User: The target is a SnoaL-like domain-containing protein from Bacteroidota.

Target sequence: MRWLILIILIGLGSCMKPPSPTHSRQAIHLLLNNWHKAAATADEEVFFGSLTDDAIYLGTDPTERWTKSEFEEWSKTFFDRDTAWAFTPRDRVIYFSPDGKTAWFEELLDTWMGVCRGSGVLLLTKRGWKISHYHLALTIENDKMKDVIRVTQEK

Starting minibinder: EVLEMTRKELEEFIEQKGEEVKKELEAADVFTSIYKEGDGYYAMFQYYDEDNELIGMERIPVKLKEE

Here is the predicted structure of the unmutated complex.
């Protein structure tokens, strides 16, 4: 059985209260998936438009802590390509603060580096949900840990 | 009455279904994801036109089993 939903945005968005958790969860999934797609299609405007002005991005290298503007500058050559990077999200879970205006999440990502974990914080703004904090980290299977330790201690 | 499948089978299903519906919608692209909500899993499909505008979306409940 097919469940295809055409989204027709006819009316104006609500400006009174945060949407229900169910509505917010759907909006955040859409936002985060559009964000990853923006990297995959090198859509710099959508990618950085998905972040708050004061957002922080943490990359996989210990030295990689970027403000939004630092990340824009660092990533410029990647967004000049057809694809900046292409991460496929899975197993995402979303959580909400009691007032429904802050959310946090975790997800797994299939990447060129292997399976990473992404996590972060989103804020509800006048223009919708935006990413305020994102942390990308490699994951290491327990039975591979000895090899990773050996390699990272290699002299 | 949701069919159970392994993770591998789910990945194959998502790829096949995404391509079928992409063709039906004459979409330029499809983005897929799997996420958890409560105790269940969902496959989500987002379909885009050549201008990267969202033209369709679908989510399907799935039940994962061990391989």
């Amino acid at each position: 059985m097919r469940w295809l939903i055409l989204i027709i945005l006819i009316g104006l968005g609500s400006c009174m209260k945060p949407p229900s958790p169910t509505h917010s969860r759907q909006a955040i999934h859409l936002l985060l998936n559009n964000w990853h797609k923006a990297a995959a299609t090198a859509d710099e405007e959508v990618f950085f438009g998905s972040l708050t002005d004061d957002a922080i991005y943490l990359g996989t290298d210990p030295t990689e802590r970027w403000t939004k503007s630092e990340f824009e500058e660092w990533s410029k050559t990647f967004f000049d390509r057809d694809t900046a990077w292409a991460f496929t999200p899975r197993d995402r879970v979303i959580y909400f603060s009691p007032d429904g205006k802050t959310a946090w999440f975790e997800e797994l990502l299939d990447t060129w580096m292997g399976v990473c974990r992404g996590s972060g914080v989103l804020l509800l703004t006048k223009r919708g949900w935006k990413i305020s904090h994102y942390h990308l980290a490699l994951t290491i299977e327990n039975d591979k840990m000895k090899d990773v330790i050996r390699v990272t201690q290699e002299k | 009455e949701v069919l159970e499948m392994t993770r591998k089978e789910l990945e194959e299903f998502i790829e096949q279904k995404g391509e079928e519906v992409k063709k039906e919608l004459e979409a330029a692209d499809v983005f897929t994801s799997i996420y958890k909500e409560g105790d269940g899993y969902y496959a989500m499909f987002q379909y885009y036109d050549e201008d990267n505008e969202l033209i369709g979306m679908e989510r399907i409940p799935v039940k994962l089993k061990e391989e």

Model: All structures and outcomes here are computed, so they are plausible predictions that no measurement has verified.

User: What does K36I, in the binder's first strand, do?

Model: The starting design has no reliable placement, so K36 has no defined contacts. Predicted binding is greatly improved, and this variant becomes the parent. I36 rests against target D91 and V93 and forms a backbone hydrogen bond with R92. Isoleucine favors strands, which may steady this pairing.

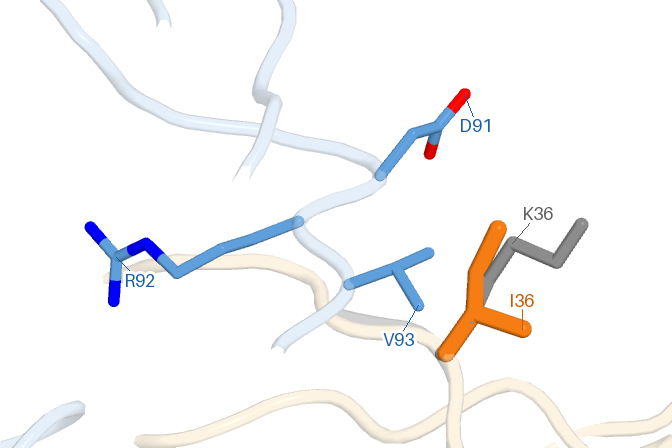
K36I beside target D91, R92 and V93, with the old side chain gray, the new one orange and target residues blue. Throughout, dashed lines are the polar contacts of just the one model drawn; the text counts only contacts that most of the models share.

User: What about F31K/R59E?

Model: Binder F31, in the first strand, contacts target N33, H36, K37 and P89; R59, in the third, grazes target Q26. The pair is predicted to weaken binding sharply. No reliable placement remains, plausibly because lysine removes aromatic packing and puts positive charge near target K37, though R59E may contribute.

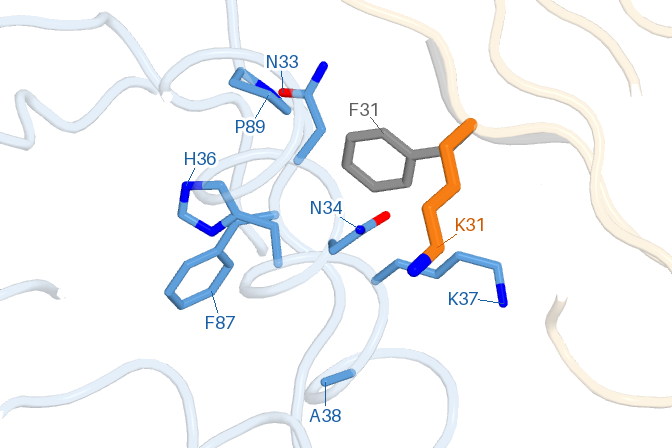
F31K overlaid on the parent's pose, near target N33, H36, K37 and P89.

User: And I36L/R59Y?

Model: I36 touches target D91 and V93, while R59 skims target Q26. Predicted binding is greatly reduced. Yet L36 keeps the same contacts and Y59 settles against Q26, so the contacts don't explain the loss.

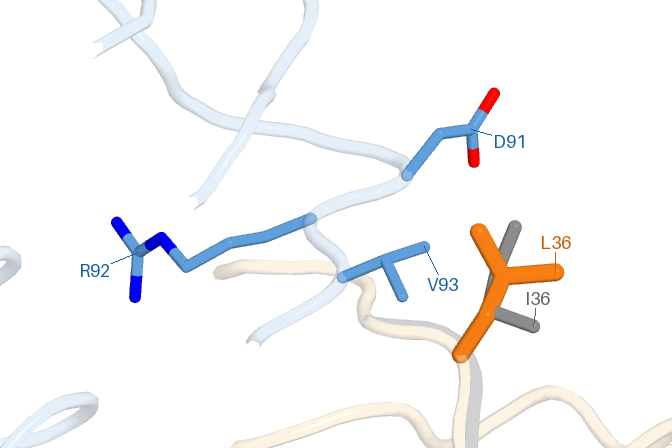
I36L beside target D91, R92 and V93.

User: How does Q46I/Y48H, in the second strand, fare?

Model: Q46 touches target L30 and hydrogen-bonds to N33 and N34; Y48 bonds to target N34 and leans on K37. The change is computed to be highly unfavorable. The binder loses its defined position, perhaps because both side chains that hydrogen-bonded to this helix are replaced together.

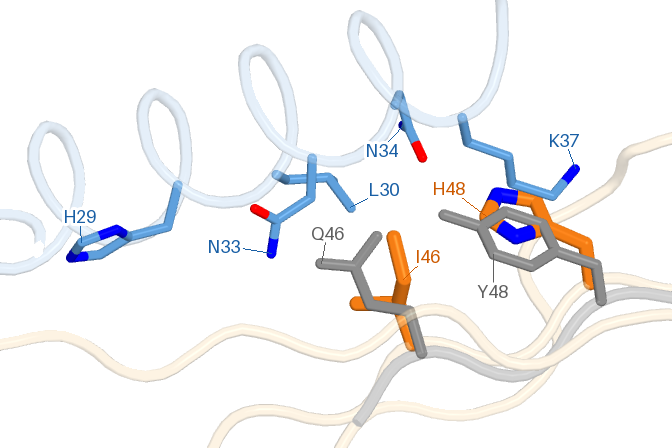
Q46I/Y48H near target L30, N33, N34 and K37.

User: What happens with I34L/Q46D?

Model: I34, in the first strand, pairs with the backbone of target P89, D91 and R92 and touches R90; Q46 meets target L30, N33 and N34. Predicted binding is essentially unchanged, and the parent stays. L34 preserves the pairing, while D46 keeps only a bond to N33. Target D91 loses its salt bridge to binder R7 but gains a hydrogen bond and packing from binder Y41, which may compensate.

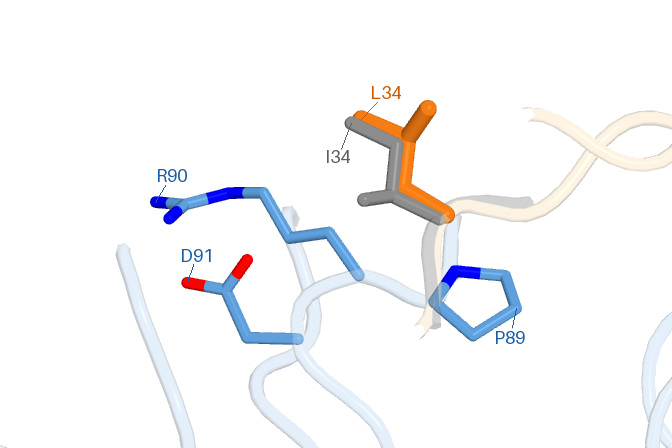
I34L beside target P89, R90 and D91.

User: And I36F/L54F?

Model: I36 lies against target D91 and V93, and loop residue L54 just reaches target L30. This variant is predicted to diminish binding. F36 keeps its partners and F54 presses against L30. Binder Y41 and M57 gain contacts with target D91 and Q26, respectively, but binder E37 loses its salt bridge to target R25, possibly outweighing those gains.

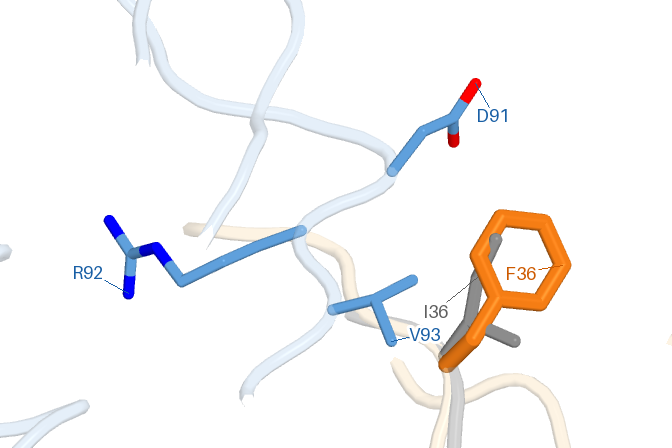
I36F beside target D91, R92 and V93.

User: What does Y35H do alone?

Model: Y35, in the first strand, sits against target H29 and R92. Predicted binding is reduced severely. The binder no longer docks convincingly, suggesting that the smaller, more polar ring bridges the target's helix and strand less well.

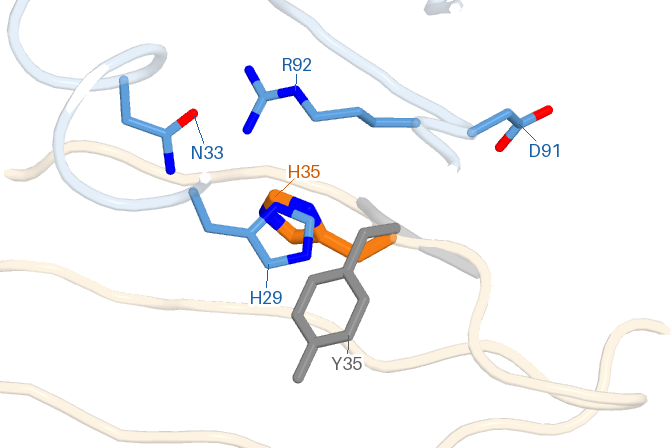
Y35H overlaid on the parent's pose, near target H29 and R92.

User: What about G18A/R59S?

Model: G18, in the binder's helix, has no lasting target contact, and R59 brushes target Q26. The pair is predicted to boost binding greatly and is carried forward. A18 makes no lasting contact either, and S59 still only brushes Q26, so contacts don't explain the gain. Alanine may stabilize the helix, but neither mutation is tested alone.

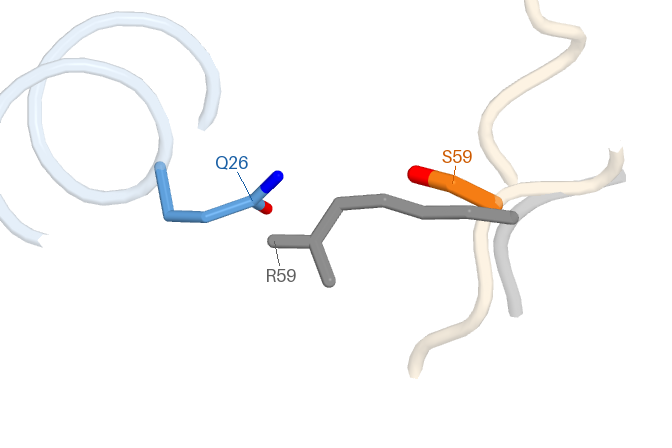
R59S near target Q26.

User: How about I36K/Q46M?

Model: I36 contacts target D91 and V93; Q46 touches target L30 and bonds to N33 and N34. Predicted binding stays about level, so neither mutation is kept. K36 retains the packing and the backbone bond to target R92, while M46 lies on L30 and N33 without hydrogen bonds. Isoleucine at 36 thus appears dispensable in this background, although M46 could be masking a cost.

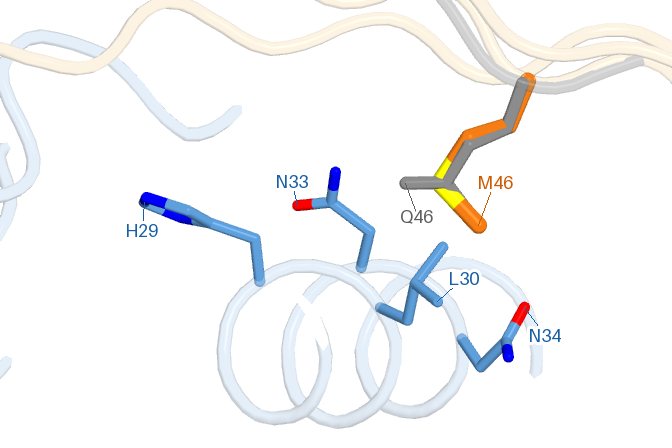
Q46M near target L30, N33 and N34.

User: And Q46M/K63R?

Model: Q46 has those same helix contacts, and loop residue K63 has no persistent partner on the target. The combination is computed to be favorable and becomes the parent. M46 again lies on target L30 and N33, while R63 gains no steady contact. Methionine may suit the nonpolar L30, but its effect can't be separated from that of R63.

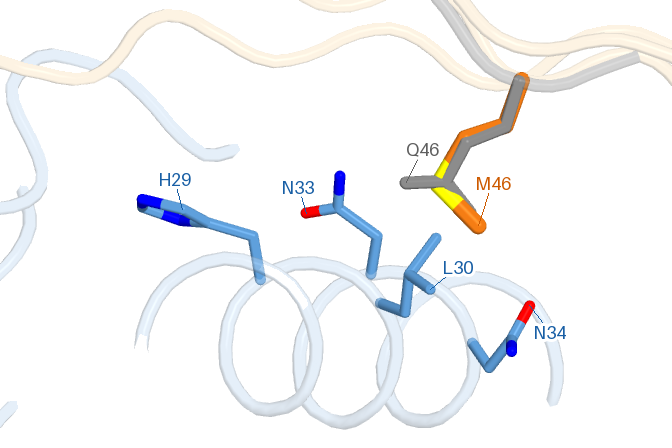
Q46M beside target H29, L30, N33 and N34.

User: What does M57H do?

Model: M57, in the third strand, rests on target L30. There is no appreciable change in predicted binding, and the parent keeps methionine. H57 also reaches L30, suggesting that either side chain can supply this contact.

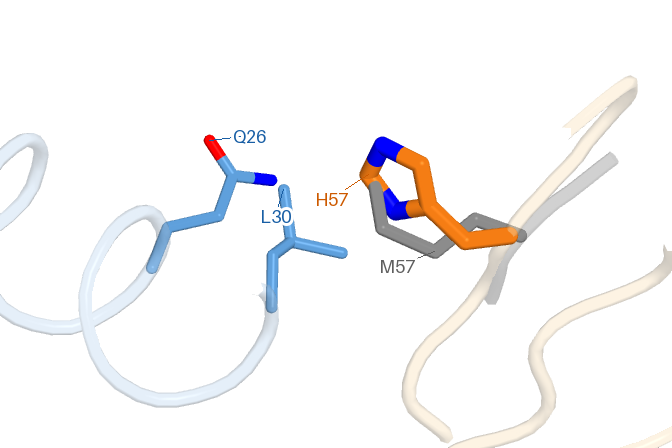
M57H near target Q26 and L30.

User: What about F31Y/L54D?

Model: F31 nestles among target N33, H36, K37 and P89, while L54 grazes target L30. The variant is predicted to weaken binding substantially. Y31 gains a hydrogen bond to the backbone of target F87 but loses H36, and neither D54 nor binder M57 holds contact with L30. Added polarity at either site may disrupt packing.

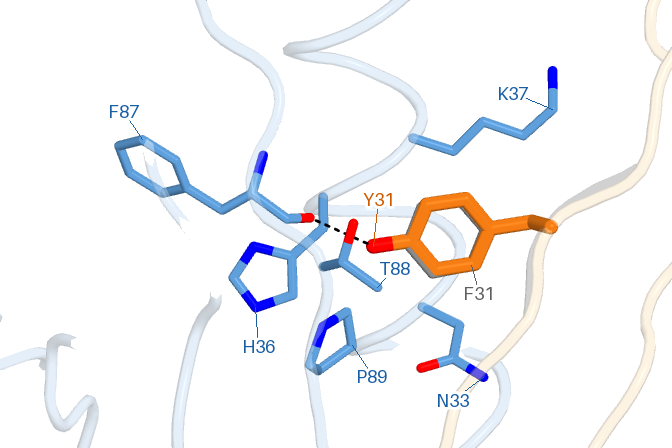
F31Y among target N33, H36, K37, F87 and P89.

User: And Y35N/M44H?

Model: Y35 touches target H29 and R92; M44, in the second strand, covers target H29 and L30. Predicted binding is reduced. N35 keeps only H29, and H44 merely skims target N33, so thinner packing is the likely cause.

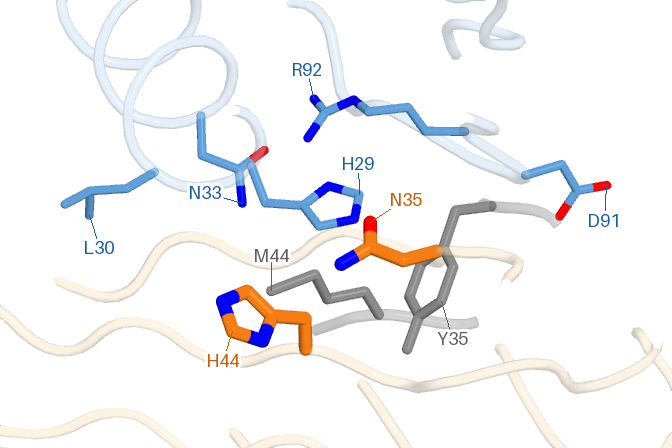
Y35N/M44H near target H29, L30, N33 and R92.

User: How does T32W/I36Y fare?

Model: T32, in the first strand, lightly touches target T88 and P89, and I36 meets target D91 and V93. The pair is computed to be strongly unfavorable. W32 leans on T88, Y36 keeps V93 and the backbone bond but loses D91, and binder E58 picks up target L4. Two bulky rings may shift the fit along the strand.

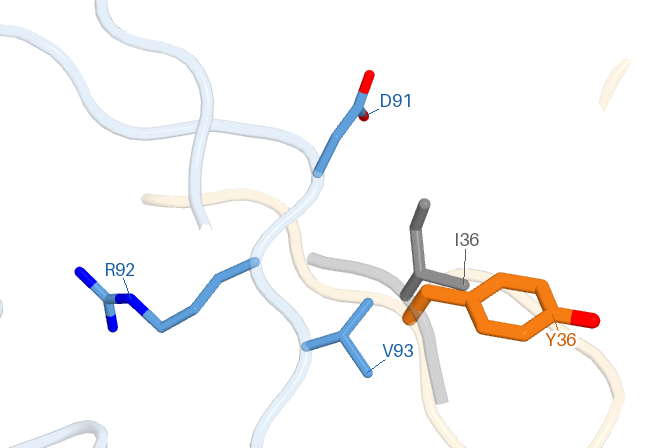
I36Y beside target D91, R92 and V93.

User: What happens with M44E/M46F?

Model: Both methionines contact target L30, with M44 also on H29 and M46 on N33. Predicted binding is diminished drastically. No dependable docking remains, perhaps because a charge and a rigid ring fit poorly around L30 where flexible, nonpolar chains sat.

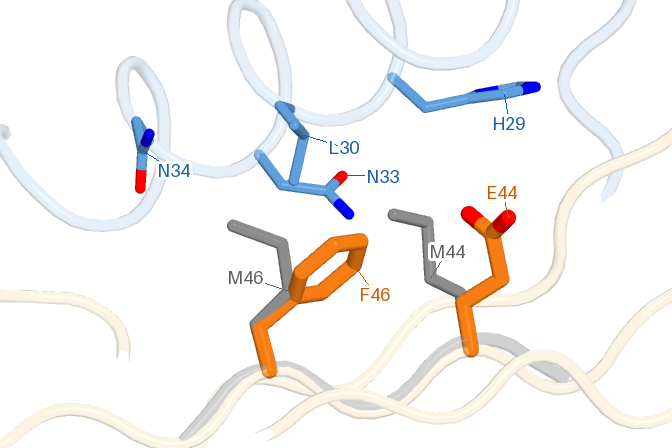
M44E/M46F overlaid on the parent's pose, near target H29, L30 and N33.

User: And T32A/E37F?

Model: T32 grazes target T88 and P89, while E37, further along the strand, forms a salt bridge with target R25. This variant is predicted to weaken binding greatly. Its placement becomes uncertain. Phenylalanine cannot form that salt bridge, and alanine may also loosen the strand.

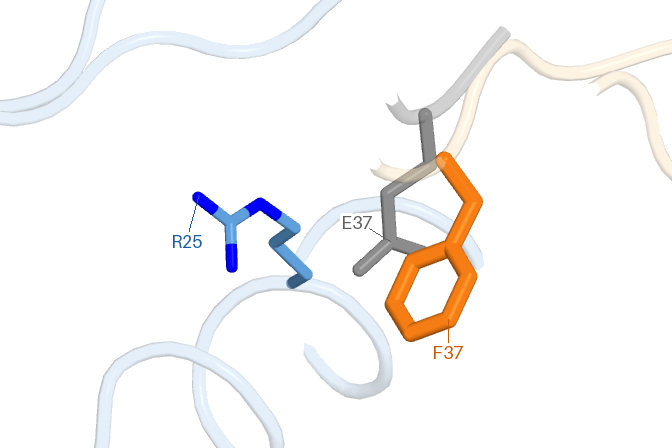
E37F overlaid on the parent's pose, near target R25.

User: What about F31I/E37D?

Model: F31 contacts target N33, H36, K37 and P89, and E37 pairs with target R25. Predicted binding is much reduced. D37 preserves the salt bridge, but I31 retains only K37. Binder D29 stops packing against K37, while binder S33 loses its packing and I34 its backbone bond with P89. This points toward the missing ring, without isolating it.

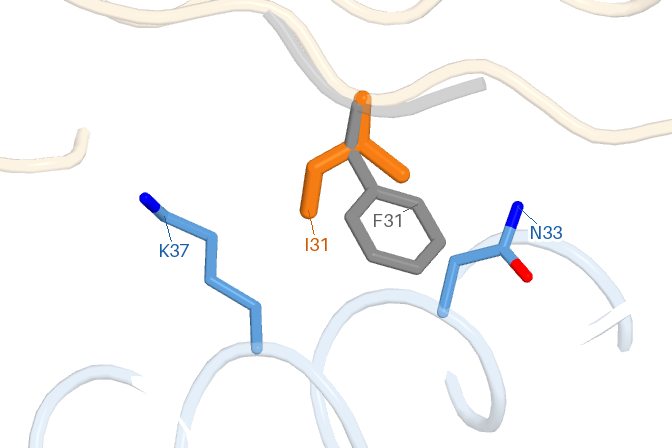
F31I near target N33 and K37, with the parent overlaid on the new pose.

User: Which design is best overall?

Model: The best predicted binder carries G18A/K36I/Q46M/R59S/K63R. It has a well-defined modelled interface, and its predicted binding is greatly improved over the start.

Final sequence: EVLEMTRKELEEFIEQKAEEVKKELEAADVFTSIYIEGDGYYAMFMYYDEDNELIGMESIPVRLKEE

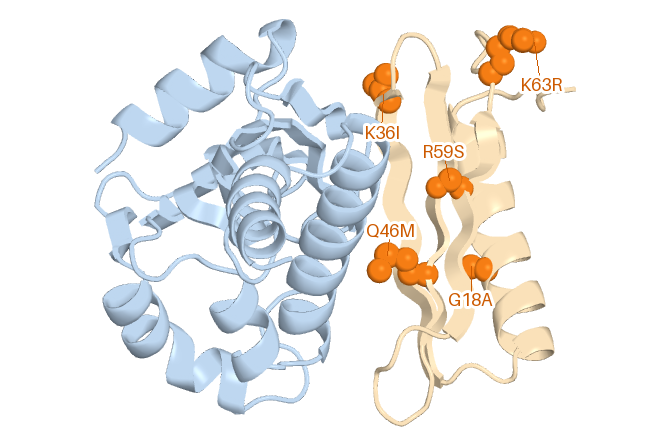
The final complex, with the target pale blue, the binder pale orange and side chains that differ from the start as orange spheres.

User: What does this target want from a binder?

Model: The predictions favor a strand whose backbone, at binder positions 34 and 36, pairs with target P89, D91 and R92. Isoleucine suits both positions, though leucine at 34 and lysine at 36 are tolerated in some combinations. Aromatic F31 and Y35 bridge from that stretch of the target to its helix. Around them, binder E37, D29 and R7 offer opposite charges to target R25, K37 and D91, respectively.

Along the target's helix, the predictions favor flexible, nonpolar methionines at binder 44 and 46 around target L30, with binder Y48 hydrogen-bonding to target N34. Binder position 57 accepts methionine or histidine, and A18 with S59 is favored despite little direct contact.

They disfavor histidine at 35 most directly. With the caution due to paired mutations, they also disfavor replacing F31, removing the acid at 37, putting polar residues at 44, changing 46 and 48 together to isoleucine and histidine, and placing leucine or an aromatic ring at 36.